Substitutions in a nanobody against an HTH cro/C1-type domain-containing protein

The target was an HTH cro/C1-type domain-containing protein from Gammaproteobacteria: MEALTGGRLTLGETIQAIRQCDEIKQSDFAKKLGVSKSYLCDLEKNRKEVSLKKAVEFAKILEYSEEFFVQLALEDMFERQGLHFELKVSKAA

The starting binder was a 123-residue nanobody: QVQLQESGGGLVQAGGSLRLTCALSERSHRPFAMGWFRQPPGKEREFVASLILPLRGPHYTDSVKGRFTISRDNAENTLYLQMNSLKTEDTAVYYCAAALGYDALSEEDYDYWGQGTQVTVSS

In silico complex, binder last:
């Protein structure tokens, strides 16, 4: 089986990709997310640490999986510590 | 939940072309990755191509590189597979699939599947 190139995405890279794919201006996207443009710029560049509650909020607003966004946020936290874990997140029953 | 509907299959002579379309008809969440699989007669279903949002380029199985092109229209919630220079070994039922995350290498990574569309390539 052929391996995918590019590897893991950060939450910020994922959010930027969503904005670019939807062809939305950064200022309009910041308003959609309920954050400042400067906050969004920092977020997309992975200069802003995102809380798990914020990850859930962003997922809901963007209509993406909450589990996916929370997984990315957690993996980013691990990566900042030099820890390389594969995580699987699911909602409690 | 995501519902997928394939169309565009049919009978074509070797060397010909077909364009498959996969439409999302209903969703609770946007899929992060989409792909095409195919099941040749009497064989297991196999990966053909996938797209993960534009930060990553398209991925193809070796046997279709240079002949097939995967593309996505997010405004129309539609995935395409342009199949050129078709060969008899491309004969299969083609399935569209969607994943909520970005791991999209195998069937186990995909959460939603369409019903399939038959492509038959005659010599």
């Amino acid at each position: 089986m052929e391996a995918l190139t590019g590897g893991r995405l950060t939450l910020g890279e994922t959010i930027q990709a969503i904005r670019q794919c939807d062809e939305i201006k950064q200022s309009d996207f910041a308003k959609k997310l309920g954050v400042s443009k400067s906050y969004l710029c920092d977020l997309e560049k992975n200069r802003k640490e995102v809380s798990l509650k914020k990850a859930v909020e962003f997922a809901k607003i963007l209509e993406y999986s909450e589990e996916f966004f929370v997984q990315l946020a957690l993996e980013d936290m691990f990566e900042r510590q030099g820890l390389h874990f594969e995580l699987k997140v699911s909602k409690a029953a | 939940q995501v519902q997928l509907q394939e169309s565009g299959g049919g009978l074509v002579q070797a060397g010909g072309s077909l364009r498959l379309t996969c439409a999302l008809s209903e969703r609770s969440h946007r899929p992060f990755a989409m792909g095409w699989f195919r099941q040749p007669p009497g064989k297991e279903r196999e990966f053909v191509a996938s797209l993960i949002l534009p930060l990553r380029g398209p991925h193809y199985t070796d046997s279709v590189k240079g002949r097939f092109t995967i593309s996505r229209d997010n405004a129309e919630n539609t995935l395409y597979l342009q199949m050129n220079s078709l060969k008899t070994e491309d004969t299969a039922v083609y399935y569209c699939a969607a994943a909520l995350g970005y791991d999209a290498l195998s069937e186990e990574d995909y959460d939603y599947w369409g019903q399939g569309t038959q492509v038959t390539v005659s010599s």

The structures and binding changes described here were computed predictions, not observations. Residues are numbered sequentially along each chain, not by an antibody scheme.

At the starting site, the binder's CDR1 loop lay against target Thr14, Asp22, Glu63, Tyr64, Ser65 and Phe68. CDR2 covered a helical patch of target Ala17, Ile18 and Cys21 and reached the N-terminal stretch from Leu4 to Leu9. CDR3 met that stretch too, along with target Ser65 and Phe68. Each trial was made from, and compared with, the incumbent, meaning the best design so far.

Trial 1 made R27N in CDR1, where binder Arg27 had no stable contact with the target. In this variant, predicted recognition of the target was poorer. Asn27 made no stable contact either, but binder Leu53 left target Ile18 and Cys21, and binder Tyr102 lost its hydrogen bond to the target Leu9 backbone. The cost was probably indirect.

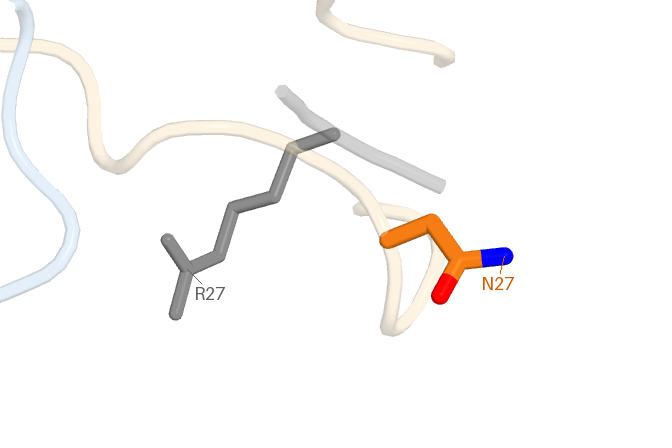
R27N, with the old binder laid onto the new pose, has the old side chain in gray and the new in orange; target residues, blue in close-ups, are too distant to appear. Throughout, dashed lines are the polar contacts of just the one model drawn; some don't hold up in repeat predictions, and the text doesn't count them.

Trial 2 made G101L in CDR3, where binder Gly101 grazed target Phe68. With leucine in the binder, predicted affinity fell sharply. The variant could not be placed reliably on the target. Possibly there was no room for a side chain, or the loop needed a backbone shape that glycine adopts easily.

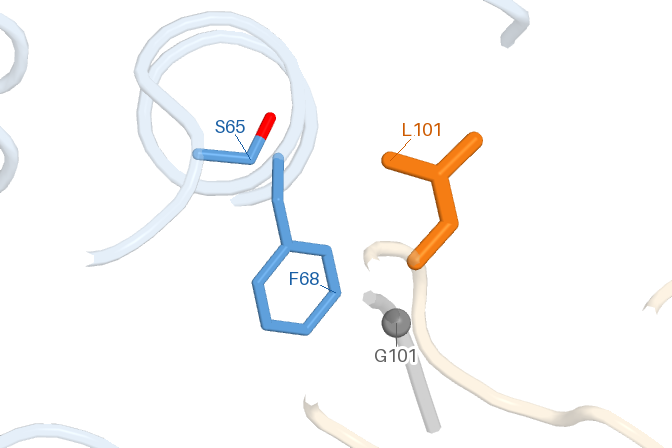
G101L is shown with target Ser65 and Phe68.

Trial 3 made Y102D+A104V in CDR3. Binder Tyr102 lay against target Arg8, Leu9 and Phe68 and hydrogen-bonded to the Leu9 backbone, while binder Ala104 brushed target Leu4. The variant's predicted affinity increased greatly, and it became the incumbent. Asp102 still touched Leu9 and Phe68, and Val104 had no lasting contact. The pose shifted, with binder Pro54 taking over target Ala17 and Ile18 as binder Leu53 withdrew. Removing the bulky ring may have let the nanobody settle better, but neither substitution was tested alone.

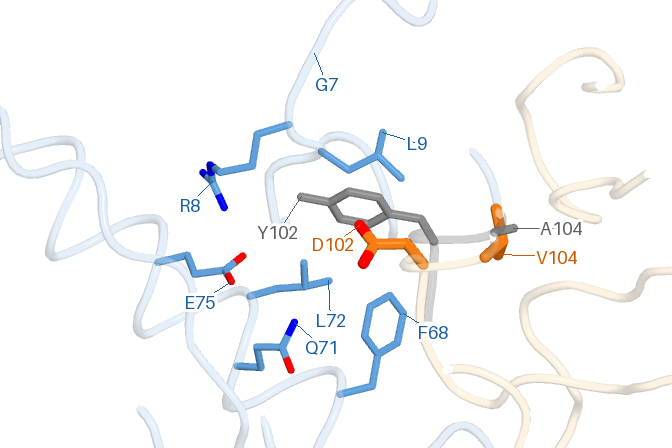
Y102D+A104V is shown with target Arg8, Leu9, Phe68, Gln71, Leu72 and Glu75.

Trial 4 made R30P+F32Y in CDR1. Binder Arg30 formed a salt bridge with target Asp22, a main-chain hydrogen bond with Glu63 and a hydrogen bond with Tyr64. Binder Phe32 sat among target Leu9, Thr14, Tyr64 and Phe68. Predicted recognition was far poorer, and no dependable pose emerged. Proline lacks both arginine's charge and a backbone NH, and tyrosine would bring a hydroxyl into a largely nonpolar pocket, so either could have been responsible.

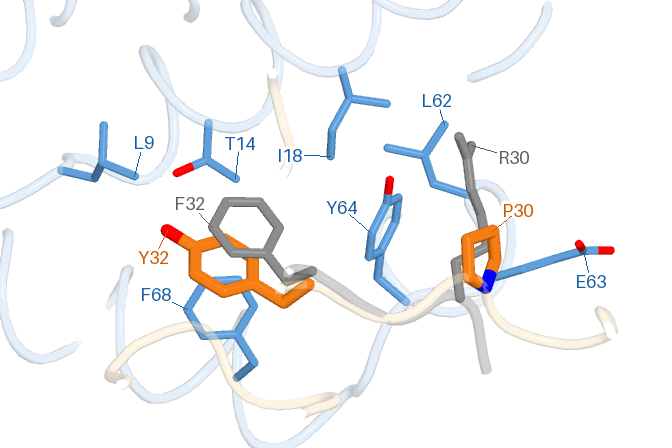
R30P+F32Y, laid onto the earlier design's pose, is shown with target Leu9, Thr14, Glu63, Tyr64 and Phe68.

Trial 5 made D103G in CDR3. Binder Asp103 formed a salt bridge with target Lys88 but also lay near the like charge of target Glu86. When glycine went in, predicted affinity fell. Gly103 had no stable contact, the pose moved, and binder Leu100 left target Ser65, although binder Pro54 gained target Cys21. The lost charge pair or a more flexible loop may have been the cause.

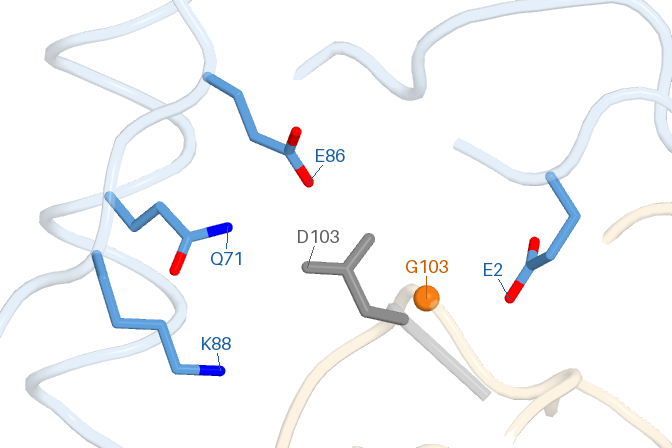
D103G is shown with target Glu2, Gln71, Glu86 and Lys88.

Trial 6 made L55M in CDR2, where binder Leu55 rested on target Leu9 and Ala17. The variant's computed affinity decreased. Met55 kept both neighbours and added target Glu13, while the salt bridge from binder Asp103 to target Lys88 disappeared. Leucine's compact shape perhaps suited this nonpolar patch better than a longer, more flexible chain.

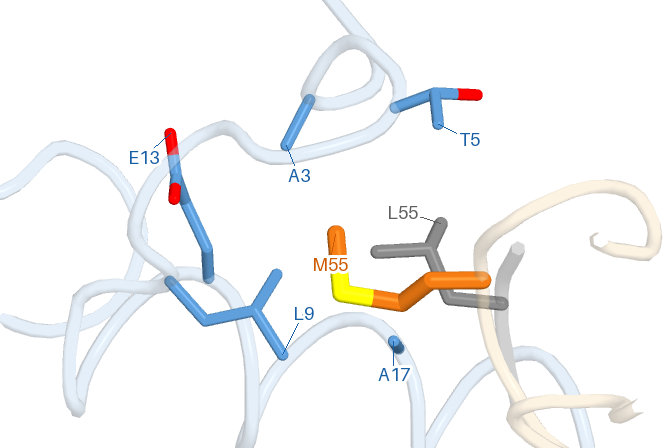
L55M is shown with target Ala3, Thr5, Leu9, Glu13 and Ala17.

Trial 7 made G57E in CDR2, where binder Gly57 had no regular partner on the target. Predicted recognition was better, and G57E joined Y102D+A104V in the incumbent. Glu57 had no regular partner either, so the contacts did not explain the gain.

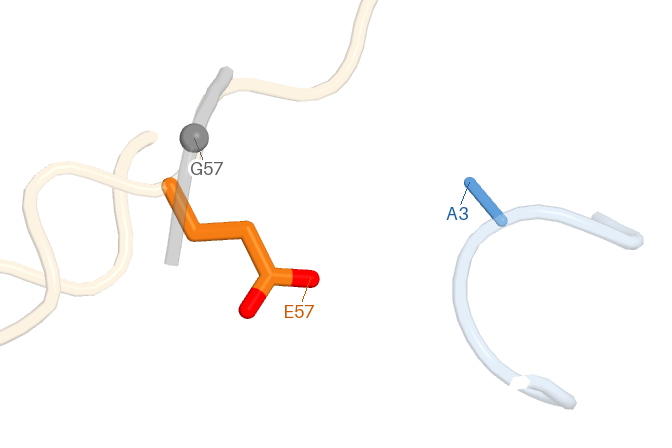
G57E is shown with target Ala3.

Trial 8 made D103A. In the new incumbent, binder Asp103 no longer held a stable contact with the target. With alanine there, predicted affinity held, and the incumbent was retained. Ala103 was likewise unengaged. Binder Asp109 paired with target Lys88, and binder Asp102 lost touch with target Phe68. The carboxylate at 103 appeared dispensable in this background.

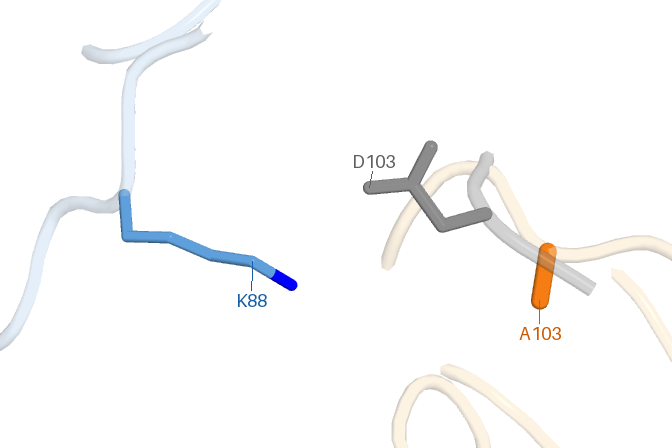
D103A is shown with target Lys88.

Trial 9 made D103R, replacing the same unengaged aspartate. The variant's predicted affinity increased, and it became the incumbent. Binder Arg103 formed a salt bridge with target Glu75, lay against Glu86 and hydrogen-bonded to the Leu87 backbone. Binder Asp102 also gained a hydrogen bond to target Gln71. A long, positive side chain plausibly suited a spot flanked by glutamates, where its guanidinium group could serve both a carboxylate and a backbone carbonyl.

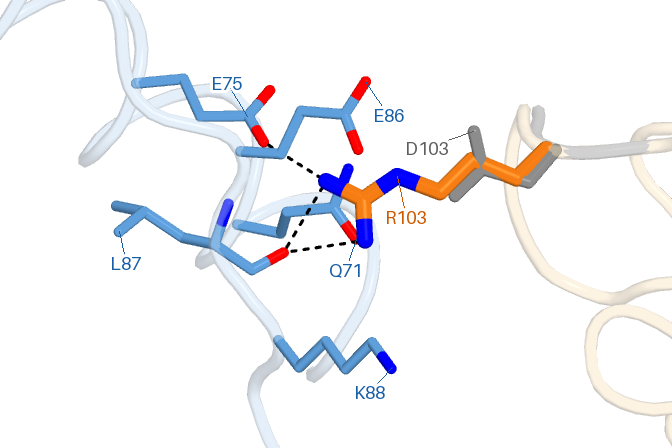
D103R is shown with target Gln71, Glu75, Glu86, Leu87 and Lys88.

Trial 10 made H29I in CDR1, where binder His29 leaned on target Tyr64. Modelled recognition was intact but no better, so histidine stayed. Ile29 touched both Tyr64 and target Ser65, suggesting that the contact did not require an imidazole ring.

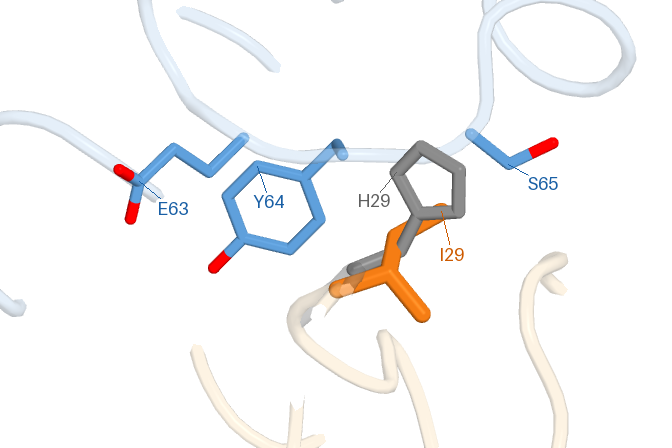
H29I is shown with target Glu63, Tyr64 and Ser65.

Trial 11 made F32L+D102R. Binder Phe32 occupied the pocket of target Leu9, Thr14, Tyr64 and Phe68, while binder Asp102 touched Phe68 and hydrogen-bonded to target Gln71. With both substitutions in, predicted affinity fell steeply, and the binding pose was uncertain. Leucine may have underfilled the pocket, or a large positive residue may have fitted badly beside binder Arg103. The two effects could not be separated.

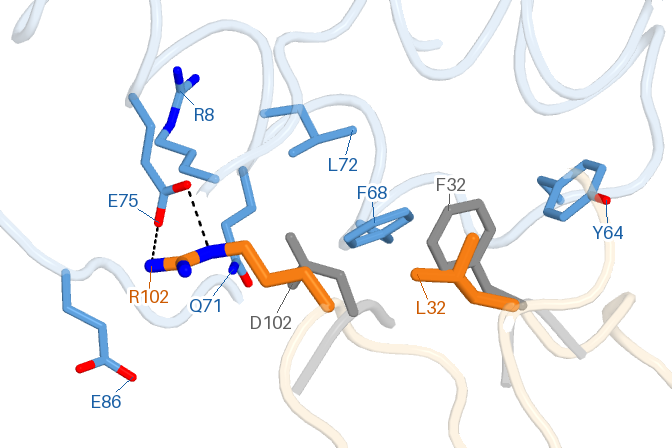
F32L+D102R is shown with target Arg8, Tyr64, Phe68, Gln71, Leu72, Glu75 and Glu86.

Trial 12 made L53N in CDR2, where binder Leu53 now only skimmed target Cys21. The variant's predicted affinity decreased greatly. Asn53 made glancing contact with target Leu9 and Ala17, and binder Arg27 gained a salt bridge with target Glu63. These contacts did not account for so large a loss. Leucine might have supported the loop's shape, or a polar amide might have been costly beside a nonpolar surface.

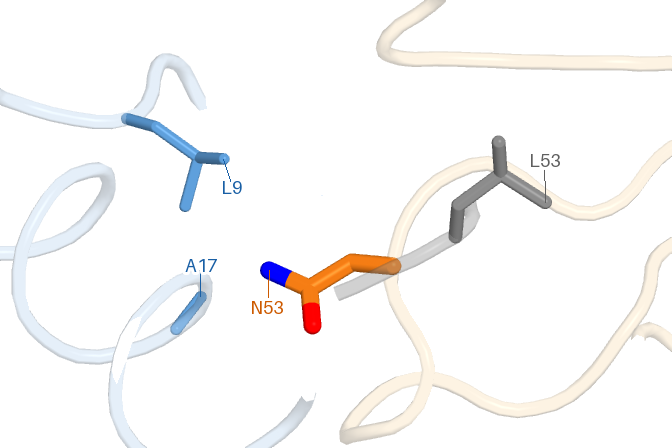
L53N, with the old binder laid onto the new pose, is shown with target Leu9 and Ala17.

Trial 13 made R103M, where binder Arg103 engaged target Glu75, Glu86 and the Leu87 backbone. Predicted recognition was poorer. Met103 kept none of these contacts. Methionine is long but uncharged and has no side-chain hydrogen-bond donor, so arginine's advantage probably lay in its charged tip.

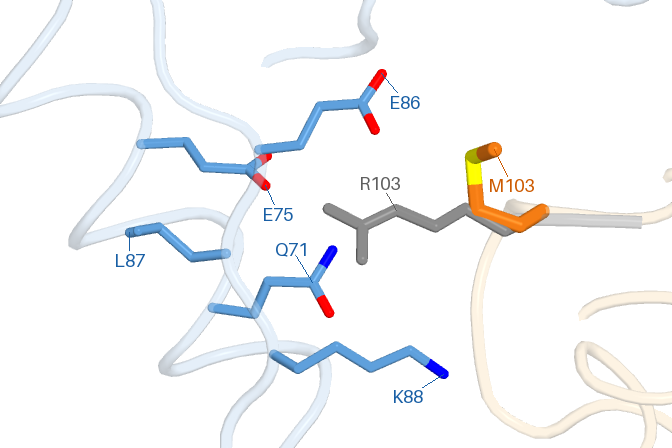
R103M is shown with target Gln71, Glu75, Glu86, Leu87 and Lys88.

Trial 14 made E57D, shortening binder Glu57, which had no persistent target contact. With aspartate in place, predicted affinity held, and the incumbent kept glutamate. Asp57 also lacked a partner, so the length of this acidic side chain seemed unimportant.

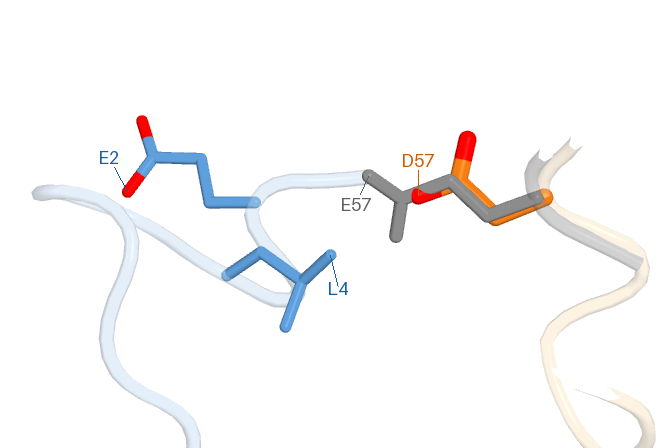
E57D is shown with target Glu2 and Leu4.

Trial 15 made D102G, where binder Asp102 met target Phe68 and Gln71. The variant's computed affinity decreased. Gly102 scarcely reached Phe68. Binder Arg103 lost its bonds to target Glu75 and Leu87, and binder Arg30 its hydrogen bond to target Tyr64. Aspartate may therefore have helped hold CDR3 in a shape that positioned the neighbouring arginine.

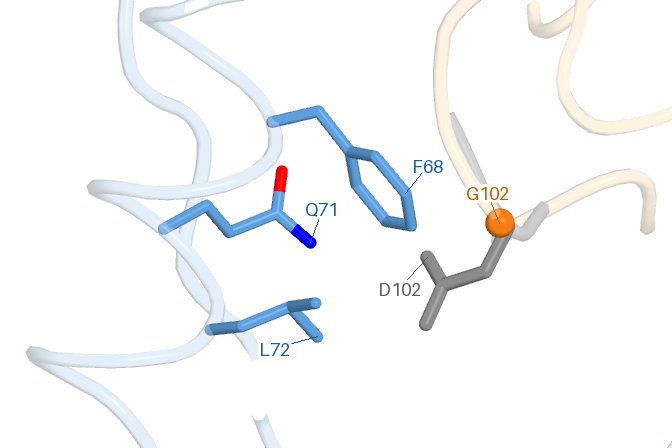
D102G is shown with target Phe68, Gln71 and Leu72.

Trial 16 made H29S, replacing the binder histidine that rested on target Tyr64. Predicted recognition was about the same, and the incumbent stood. Ser29 only brushed target Glu63, Tyr64 and Ser65. Since both isoleucine and serine were tolerated, this side chain probably contributed little.

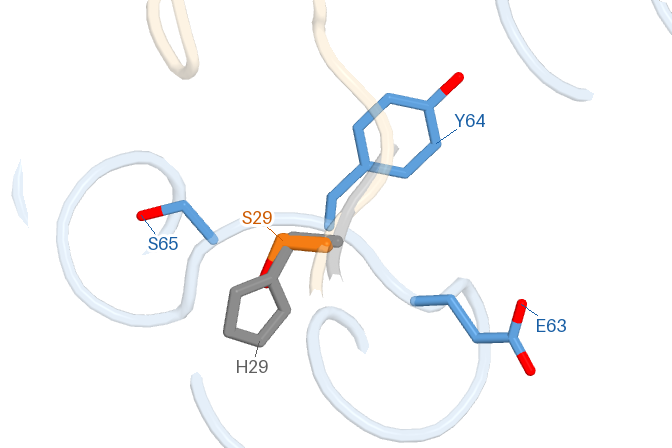
H29S is shown with target Glu63, Tyr64 and Ser65.

Trial 17 made H29Q+D102Y. Binder His29 touched target Tyr64, and binder Asp102 engaged target Phe68 and Gln71. When the pair went in, predicted affinity fell. Gln29 lay against target Ser65. Tyr102 spread over target Arg8, Leu9, Phe68 and Leu72 and hydrogen-bonded to the Leu9 backbone instead of Gln71. Binder Leu55 moved from target Leu9 to Leu4, and binder Arg103 gained a salt bridge with target Glu86. The tolerance of position 29 made tyrosine the likelier cause, despite its broader contact, though it was not isolated.

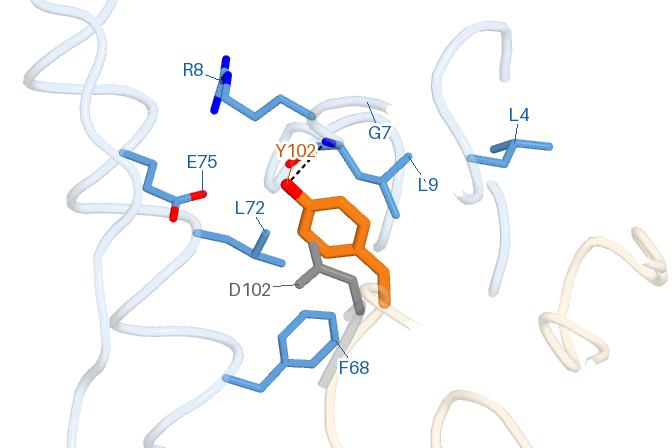
D102Y is shown with target Leu4, Arg8, Leu9, Phe68, Leu72 and Glu75.

Trial 18 made L100I+R103V in CDR3. Binder Leu100 rested on target Ser65, and binder Arg103 engaged target Glu75, Glu86 and Leu87. The variant's predicted affinity decreased sharply. Ile100 still met Ser65, whereas Val103 found no stable partner. Losing arginine's bonds likely contributed, and two beta-branched residues may also have strained the loop.

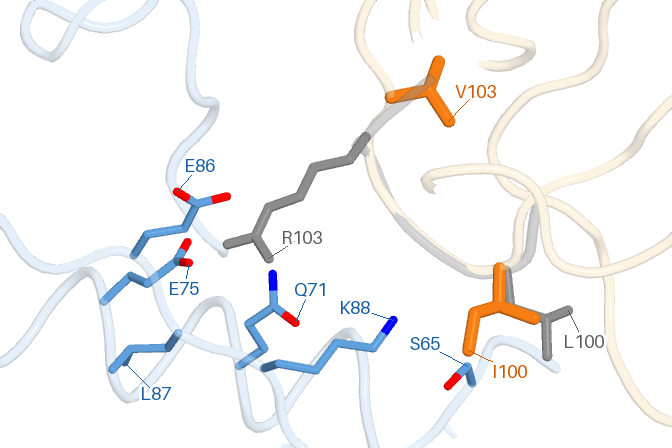
L100I+R103V is shown with target Ser65, Gln71, Glu75, Glu86, Leu87 and Lys88.

Trial 19 made L55I+D102Y. Binder Leu55 covered target Leu9 and Ala17, and binder Asp102 met target Phe68 and Gln71. Predicted recognition was poorer. Ile55 kept only Ala17, while Tyr102 made the same contacts as in trial 17. Binder Arg103 gained a salt bridge with target Glu86 but lost its hydrogen bond to the Leu87 backbone. In both trials that restored tyrosine, binder position 55 lost target Leu9, so the ring may have competed for that surface, although isoleucine's shape could also have mattered here.

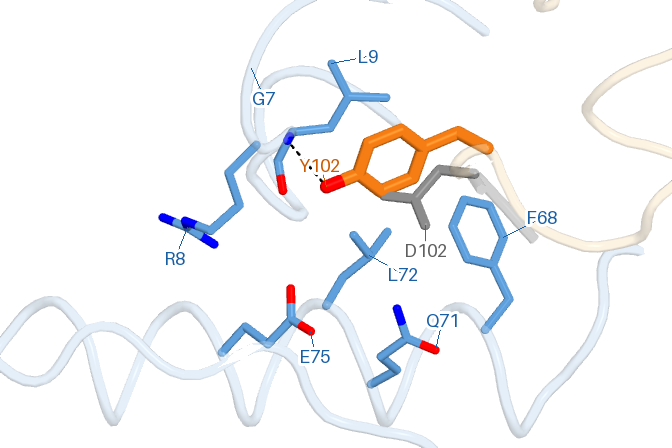
D102Y is shown with target Arg8, Leu9, Phe68, Gln71, Leu72 and Glu75.

The best design overall was the incumbent from trial 9, carrying G57E+Y102D+D103R+A104V. It was predicted to bind far better than the starting nanobody, and its interface was modelled with confidence.

Its sequence was: QVQLQESGGGLVQAGGSLRLTCALSERSHRPFAMGWFRQPPGKEREFVASLILPLREPHYTDSVKGRFTISRDNAENTLYLQMNSLKTEDTAVYYCAAALGDRVLSEEDYDYWGQGTQVTVSS

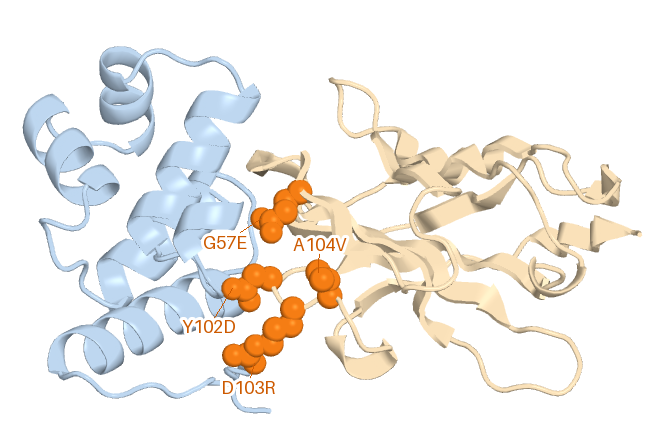
The whole final complex is shown with the target in pale blue, the binder in pale orange and the side chains that differ from the start as orange spheres.

Taken together, the predictions favored a nonpolar centre with charge pairs at its edges. At the centre, binder Phe32 sat among target Leu9, Thr14, Tyr64 and Phe68, while binder Pro54 and Leu55 covered target Leu9, Ala17 and Ile18. Nearby, binder Leu100 rested on target Ser65. At one edge, binder Arg30 engaged target Asp22, Glu63 and Tyr64, although it and Phe32 were changed only in double substitutions. At the other, the predictions favored arginine at binder 103, reaching target Glu75 and the Leu87 backbone, beside a short, polar aspartate at 102 bonded to target Gln71.

Among binder positions with little direct contact, they favored keeping Arg27, Leu53 and Gly101 and placing an acidic residue at 57. Position 29 was permissive, and the separate value of Val104 remained unknown. They disfavored bulk at 101, a polar residue at 53, methionine at 55, glycine at 102 and uncharged replacements for Arg103, as well as, on the weaker evidence of paired substitutions, large side chains at 102.